Interviewer: The target is a plasmid stabilization protein from Pararhizobium, or possibly one domain of it: MRVLSRTVAADQDLIDIWTYLAQENLTAADRLLDSFQNRFEQLLVYPESGQRRDDIAAGLRHLTLGNHLILYRYSDGTVTILRVLHGRRKIGSETIE

The starting minibinder is: NMSPEEKKEAAERVKEHMQLLEKYYQELQKLKDSGELDKIEEKVYKSIEKAFPVMRKLLKELA

Predicted complex (target, then binder):
């Protein structure tokens, strides 16, 4: 049985994304959070479906959802959401501290 | 243009978000009071503080 976990940094990312968007369009903000949760649940079924990014850090993978990049790892039955970043931000090893 | 029903549903979702963030904020406050809040946790703490006034304003507008 697989486990879904989020880092504190990912929690911060999600709070910031919702707070920013909700000021302009509450319905869109809520739909986006629902979409993130749905994608996270899909990773419990297909944990290795994201693109490998070992070039940045060992075991790192990513998925895109709209204009956002979901960074995660899968190890020992746990999918760990590390970050949710907006746009085409450059990603280095410090991004996932 | 939201209908009265759509406004009610939206307000309930905002209230649910507020309840979850208040619980999270209280847990982080315990870590802060004990000197155990790390740098990343402090950022989340601040993000929650910024989210509360946004949510209160939205509830006022949806009333």
């Amino acid at each position: 049985m697989r486990v879904l976990s989020r880092t504190v940094a990912a929690d911060q990312d999600l709070i910031d994304i919702w707070t920013y968007l909700a000021q302009e369009n509450l319905t869109a903000a809520d739909r986006l959070l629902d979409s993130f949760q749905n994608r996270f649940e899909q990773l419990l079924v297909y944990p290795e479906s994201g693109q490998r990014r070992d070039d940045i850090a060992a075991g790192l993978r990513h998925l895109t959802l709209g204009n956002h990049l979901i960074l995660y790892r899968y190890s020992d039955g746990t999918v760990t959401i590390l970050r949710v970043l907006h746009g085409r931000r450059k990603i280095g090893s410090e991004t996932i501290e | 243009n939201m209908s009265p029903e759509e406004k009610k549903e939206a307000a309930e979702r905002v209230k649910e978000h507020m309840q979850l963030l208040e619980k999270y904020y209280q847990e982080l406050q315990k870590l802060k009071d004990s000197g155990e809040l790390d740098k990343i946790e402090e950022k989340v703490y601040k993000s929650i503080e910024k989210a509360f006034p946004v949510m209160r304003k939205l509830l006022k507008e949806l009333a």

Designer: All structures and binding outcomes here are computed predictions, not laboratory measurements.

Interviewer: The starting design is our template, the best so far. What does Y24→R + M55→Q do to it?

Designer: Predicted binding is far weaker, with no reliable pose. In the template, Y24 lies against the target's D11 and hydrogen bonds to it, while M55 rests on the target's W18. Arginine could in principle pair with aspartate, but both original side chains go at once, so neither mutation can be singled out.

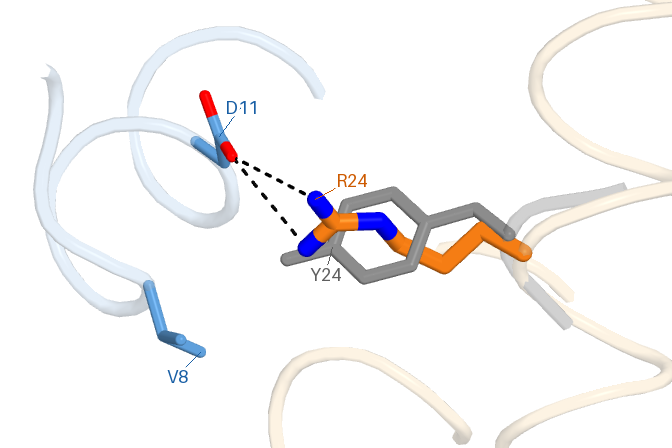
Y24→R near the target's V8 and D11, with the old side chain gray, the new one orange and target residues blue. Only one of the repeated predictions is pictured each time, with dashes for its possible hydrogen bonds; only those that persist from model to model count as bonds in the text.

Interviewer: What about Y24→R + I40→D?

Designer: Again, predicted binding is greatly reduced. The binder's I40 normally touches the target's V8 and A9, and a charged aspartate may suit those nonpolar neighbors poorly. With Y24 also replaced and no dependable pose, the cause stays open.

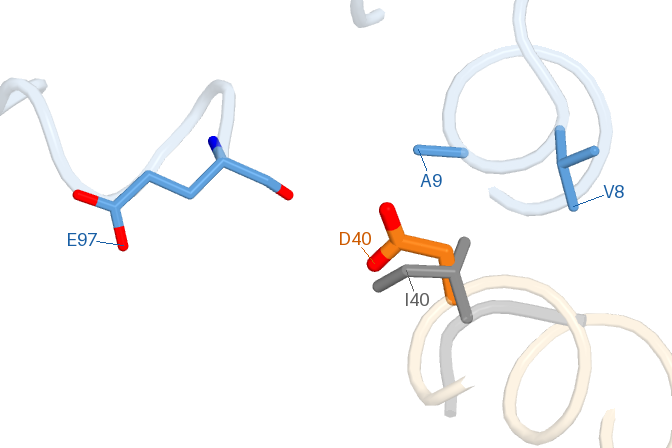
I40→D with the target's V8, A9 and E97.

Interviewer: And E41→Q?

Designer: It makes predicted binding much weaker. The binder's E41, on its second helix, leans on the target's V8, which glutamine only grazes. That small difference hardly explains the loss. The side chains are similar in shape, so the missing negative charge may matter.

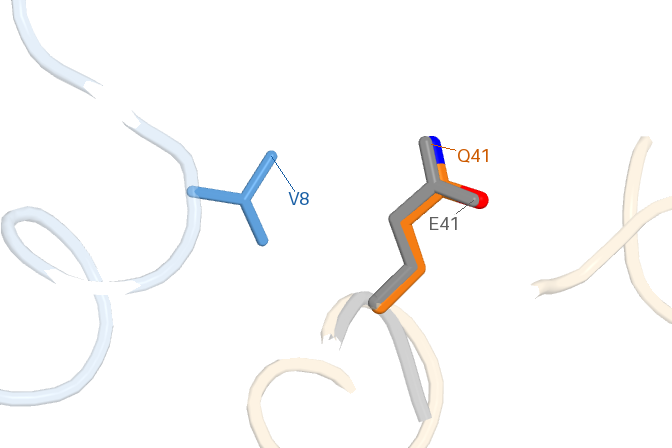
E41→Q beside the target's V8.

Interviewer: How does V44→I fare?

Designer: Predicted binding is sharply reduced. The template's V44 sits against the target's V8 and Q12. Isoleucine adds just one carbon, yet the binder no longer settles into a clear position, suggesting little spare room there.

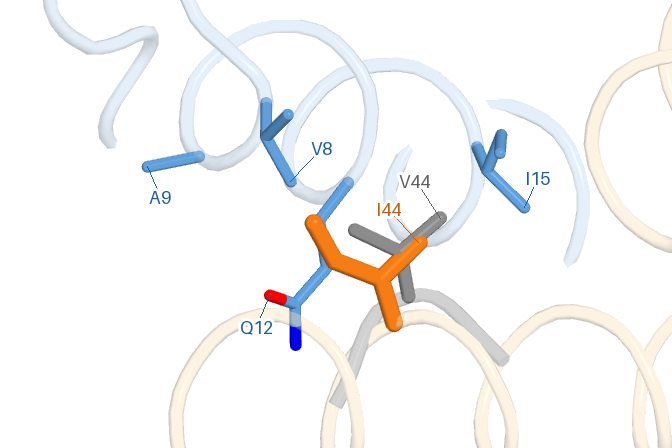
V44→I among the target's V8, A9, Q12 and I15.

Interviewer: What happens with M55→Q alone?

Designer: Predicted binding is far weaker, and the pose is uncertain. Methionine's flexible, nonpolar side chain suits the ring of the target's W18, whereas a polar amide of similar length probably covers it poorly. This mutation could account for the first candidate's loss by itself, though that does not clear Y24→R.

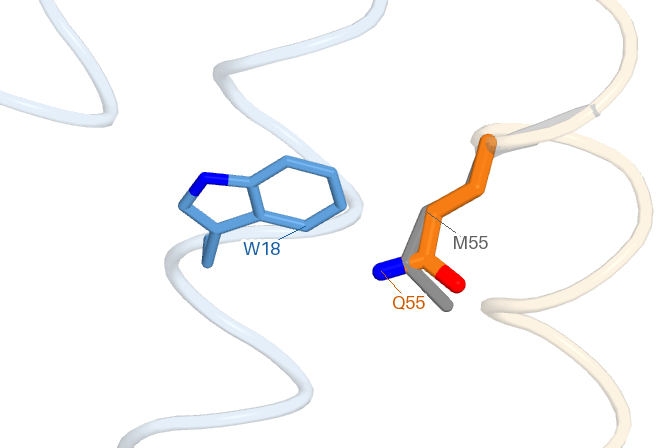
M55→Q next to the target's W18.

Interviewer: What does K43→D do?

Designer: Predicted binding is reduced. The template's lysine lies along the target's Q12, but aspartate finds no lasting partner, and the binder shifts. Its V14 moves from the target's L26 to W18, its A10 meets L26, and its Y24 reaches the target's V8 as I40 leaves it. The binder's H17 also loses a hydrogen bond to the target's D30. Reversing the charge near an acidic target helix may drive this rearrangement.

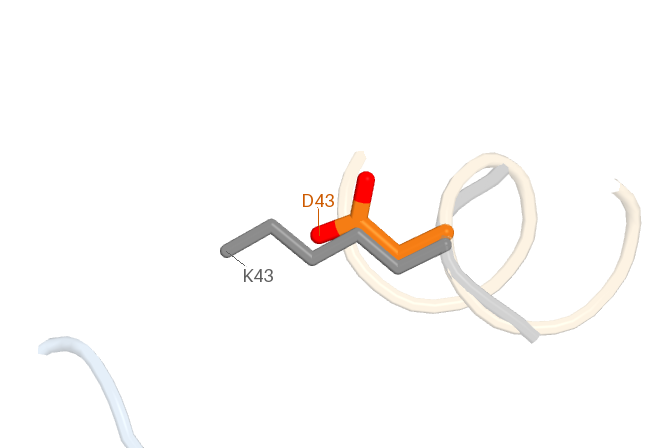
K43→D with the old binder laid onto the new pose and no target residue close enough to draw.

Interviewer: And L21→I, on the first helix?

Designer: That candidate has much weaker predicted binding and no trustworthy pose. The template's L21 meets the target's I15. Isoleucine is equally large and nonpolar but branches nearer the backbone, so shape seems to count here.

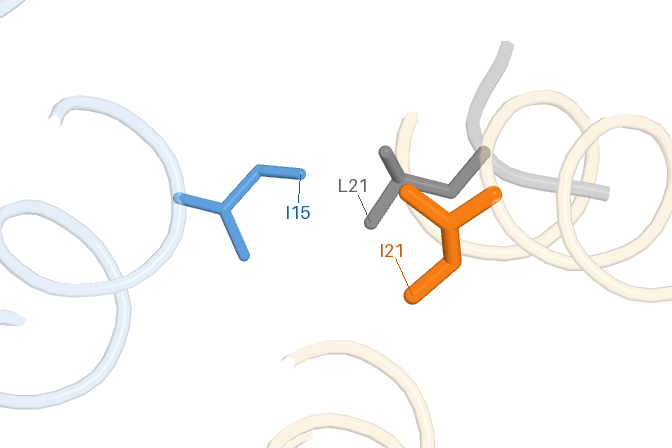
L21→I against the target's I15.

Interviewer: What comes of V44→M + S47→Y?

Designer: Predicted binding is heavily reduced. In the template, V44 fits against the target's V8 and Q12, and S47 hydrogen bonds to the target's D16. Both replacements are larger and could crowd the target helix, but no convincing pose emerges, and their effects cannot be separated.

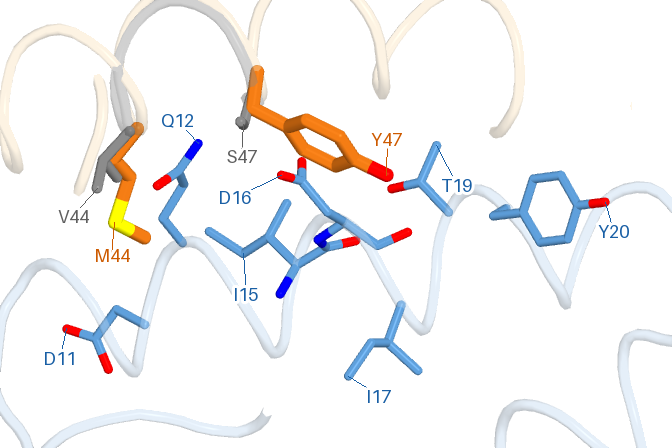
V44→M + S47→Y laid onto the template's pose, with the target's D11, Q12, I15, D16, I17, T19 and Y20.

Interviewer: How about I48→L?

Designer: Far weaker predicted binding, with the binder's placement unresolved. The template's I48 shares the target's I15 with L21. At both binder positions, exchanging leucine and isoleucine is costly, which suggests a closely matched fit around I15.

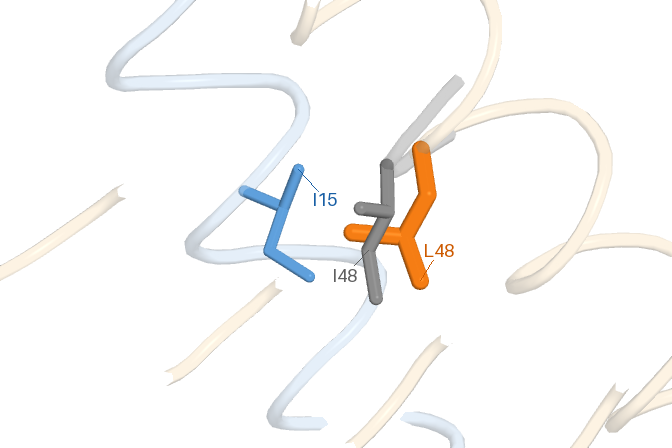
I48→L against the target's I15.

Interviewer: What does A10→S + H17→F give?

Designer: Predicted binding is stronger, and this candidate becomes the template. The binder's H17 touched the target's W18 and hydrogen bonded to D30. Phenylalanine keeps W18 and also reaches the target's L33, while serine at position 10 just brushes the target's L26, as alanine did. The hydrogen bond goes, along with the salt bridge from the binder's R13 to D30. Better nonpolar packing plausibly outweighs those losses, although neither mutation is tested alone.

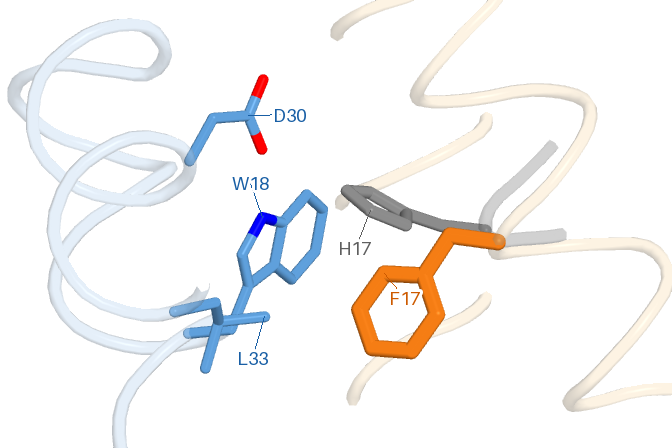
H17→F with the target's W18, D30 and L33.

Interviewer: On that template, what does V44→A do?

Designer: It leaves predicted binding much weaker, without a settled pose. Alanine probably cannot fill the space valine occupies against the target's V8 and Q12. Since isoleucine also fares badly, the site appears sensitive to size in both directions.

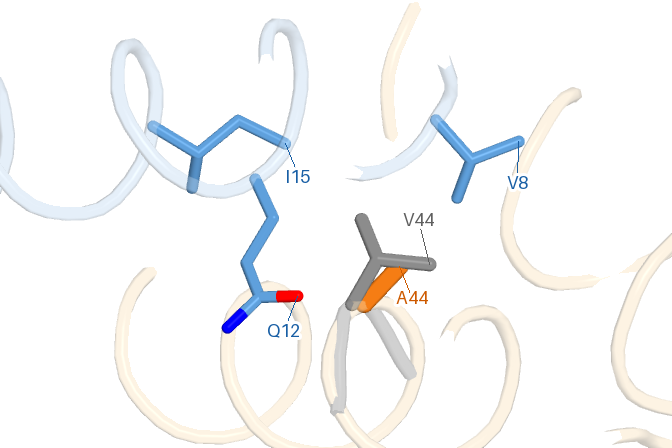
V44→A among the target's V8, Q12 and I15.

Interviewer: And K43→Y?

Designer: Predicted binding is greatly reduced. Tyrosine lies against the target's Q12 just as lysine does, so the contacts do not explain it. Like aspartate, though, it removes a positive charge that may complement the target's acidic residues.

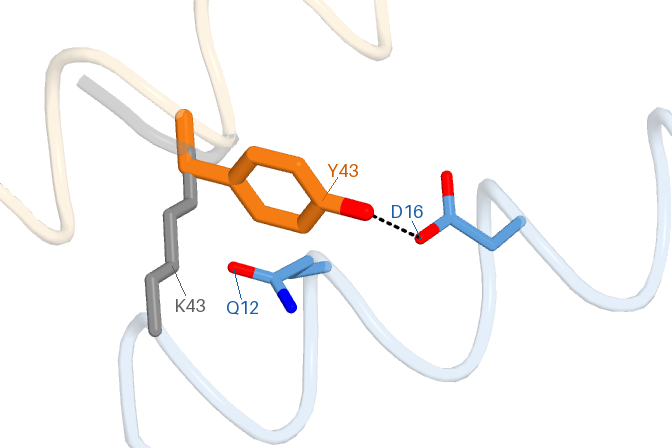
K43→Y near the target's Q12 and D16.

Interviewer: What about V14→Y + Y24→W?

Designer: Predicted binding is far weaker. The new tyrosine trades valine's contact with the target's L26 for W18, D30 and L33, hydrogen bonding to the first two. Tryptophan touches the target's V8 and D11 but lacks the old hydrogen bond to D11. The binder's V54 gains W18, yet its R13 loses D30, F17 loses L33 and I40 loses V8. The larger rings seem to displace useful neighbors, though either mutation could be responsible.

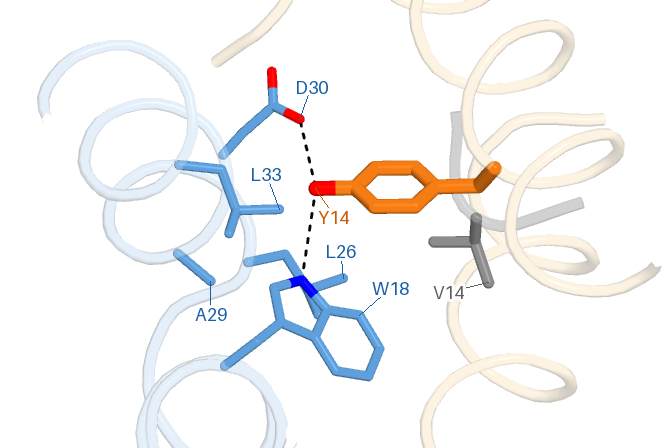
V14→Y with the target's W18, L26, A29, D30 and L33.

Interviewer: How does K43→R compare?

Designer: Predicted binding is essentially unchanged, so the template keeps lysine. Arginine hydrogen bonds to the target's Q12, where lysine simply rests against it, with no evident gain. Taken with aspartate and tyrosine, this suggests that a long, positive side chain is what matters.

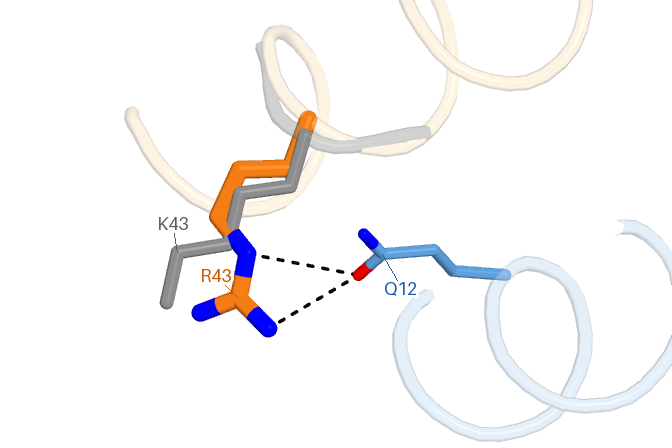
K43→R beside the target's Q12.

Interviewer: What happens with L21→F + M55→L?

Designer: The pair sharply reduces predicted binding and yields no reliable pose. The binder's contacts with the target's I15 and W18 are both at stake. Phenylalanine may be too bulky for the first, or leucine too short for the second. Either way, staying nonpolar is not enough.

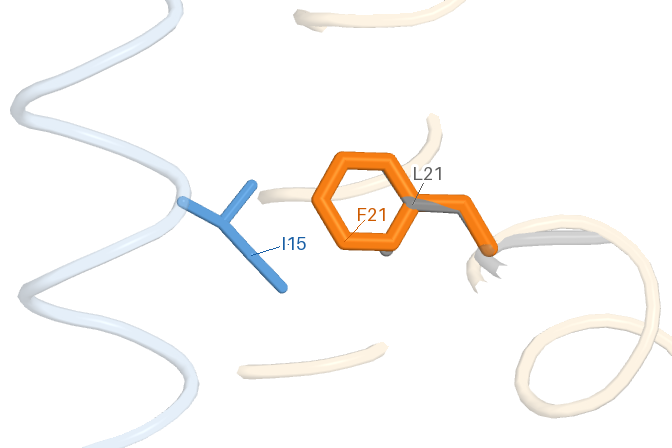
L21→F laid onto the template's pose, beside the target's I15.

Interviewer: And I40→A?

Designer: Predicted binding is improved, and the mutation is kept. Isoleucine touches the target's V8 and A9, whereas alanine only skims V8, so added contact is not the explanation. Alanine may stabilize the binder's helix or let its neighbors settle more comfortably. Aspartate is also smaller than isoleucine, but it is charged and appears only alongside Y24→R.

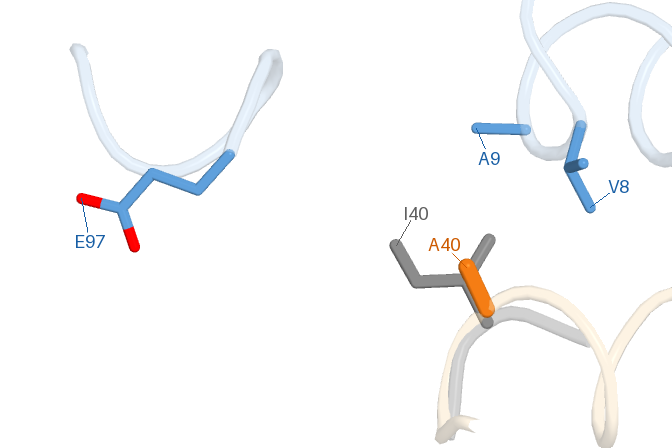
I40→A with the target's V8, A9 and E97.

Interviewer: Which design comes out best overall?

Designer: The one carrying A10→S + H17→F + I40→A. Its predicted binding is far stronger than the starting design's, and its interface is modelled with confidence: NMSPEEKKESAERVKEFMQLLEKYYQELQKLKDSGELDKAEEKVYKSIEKAFPVMRKLLKELA

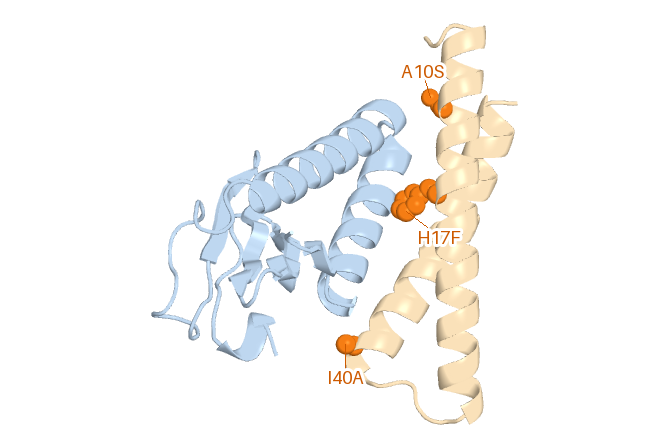
The final complex, with the target pale blue, the binder pale orange and side chains that differ from the start as orange spheres.

Interviewer: So what does this target want from a binder?

Designer: The predictions favor a closely fitted nonpolar core on the target's helices. The binder's L21 and I48 meet the target's I15, and V44 sits against V8, D11 and Q12, with even near relatives poorly tolerated at these positions. The target's W18 is covered by the binder's F17, M55 and L58, with F17 extending to L33. The binder's V14 meets the target's L26, and its V54 meets T19 and Q23.

Around that core, the favored design has polar partners for the target's aspartates. The binder's Y24 hydrogen bonds to D11, S47 to D16 and Q12, and R13 forms a salt bridge with D34. On the binder, the predictions also prefer glutamate at 41, lysine or arginine at 43, and alanine over isoleucine at 40.

They disfavor resizing V44, changing the branching at 21 or 48, putting polar glutamine at 55 and removing the charge at 41 or 43. Bulkier residues at 14, 24 and 47 also call for caution, though that evidence comes only from paired mutations.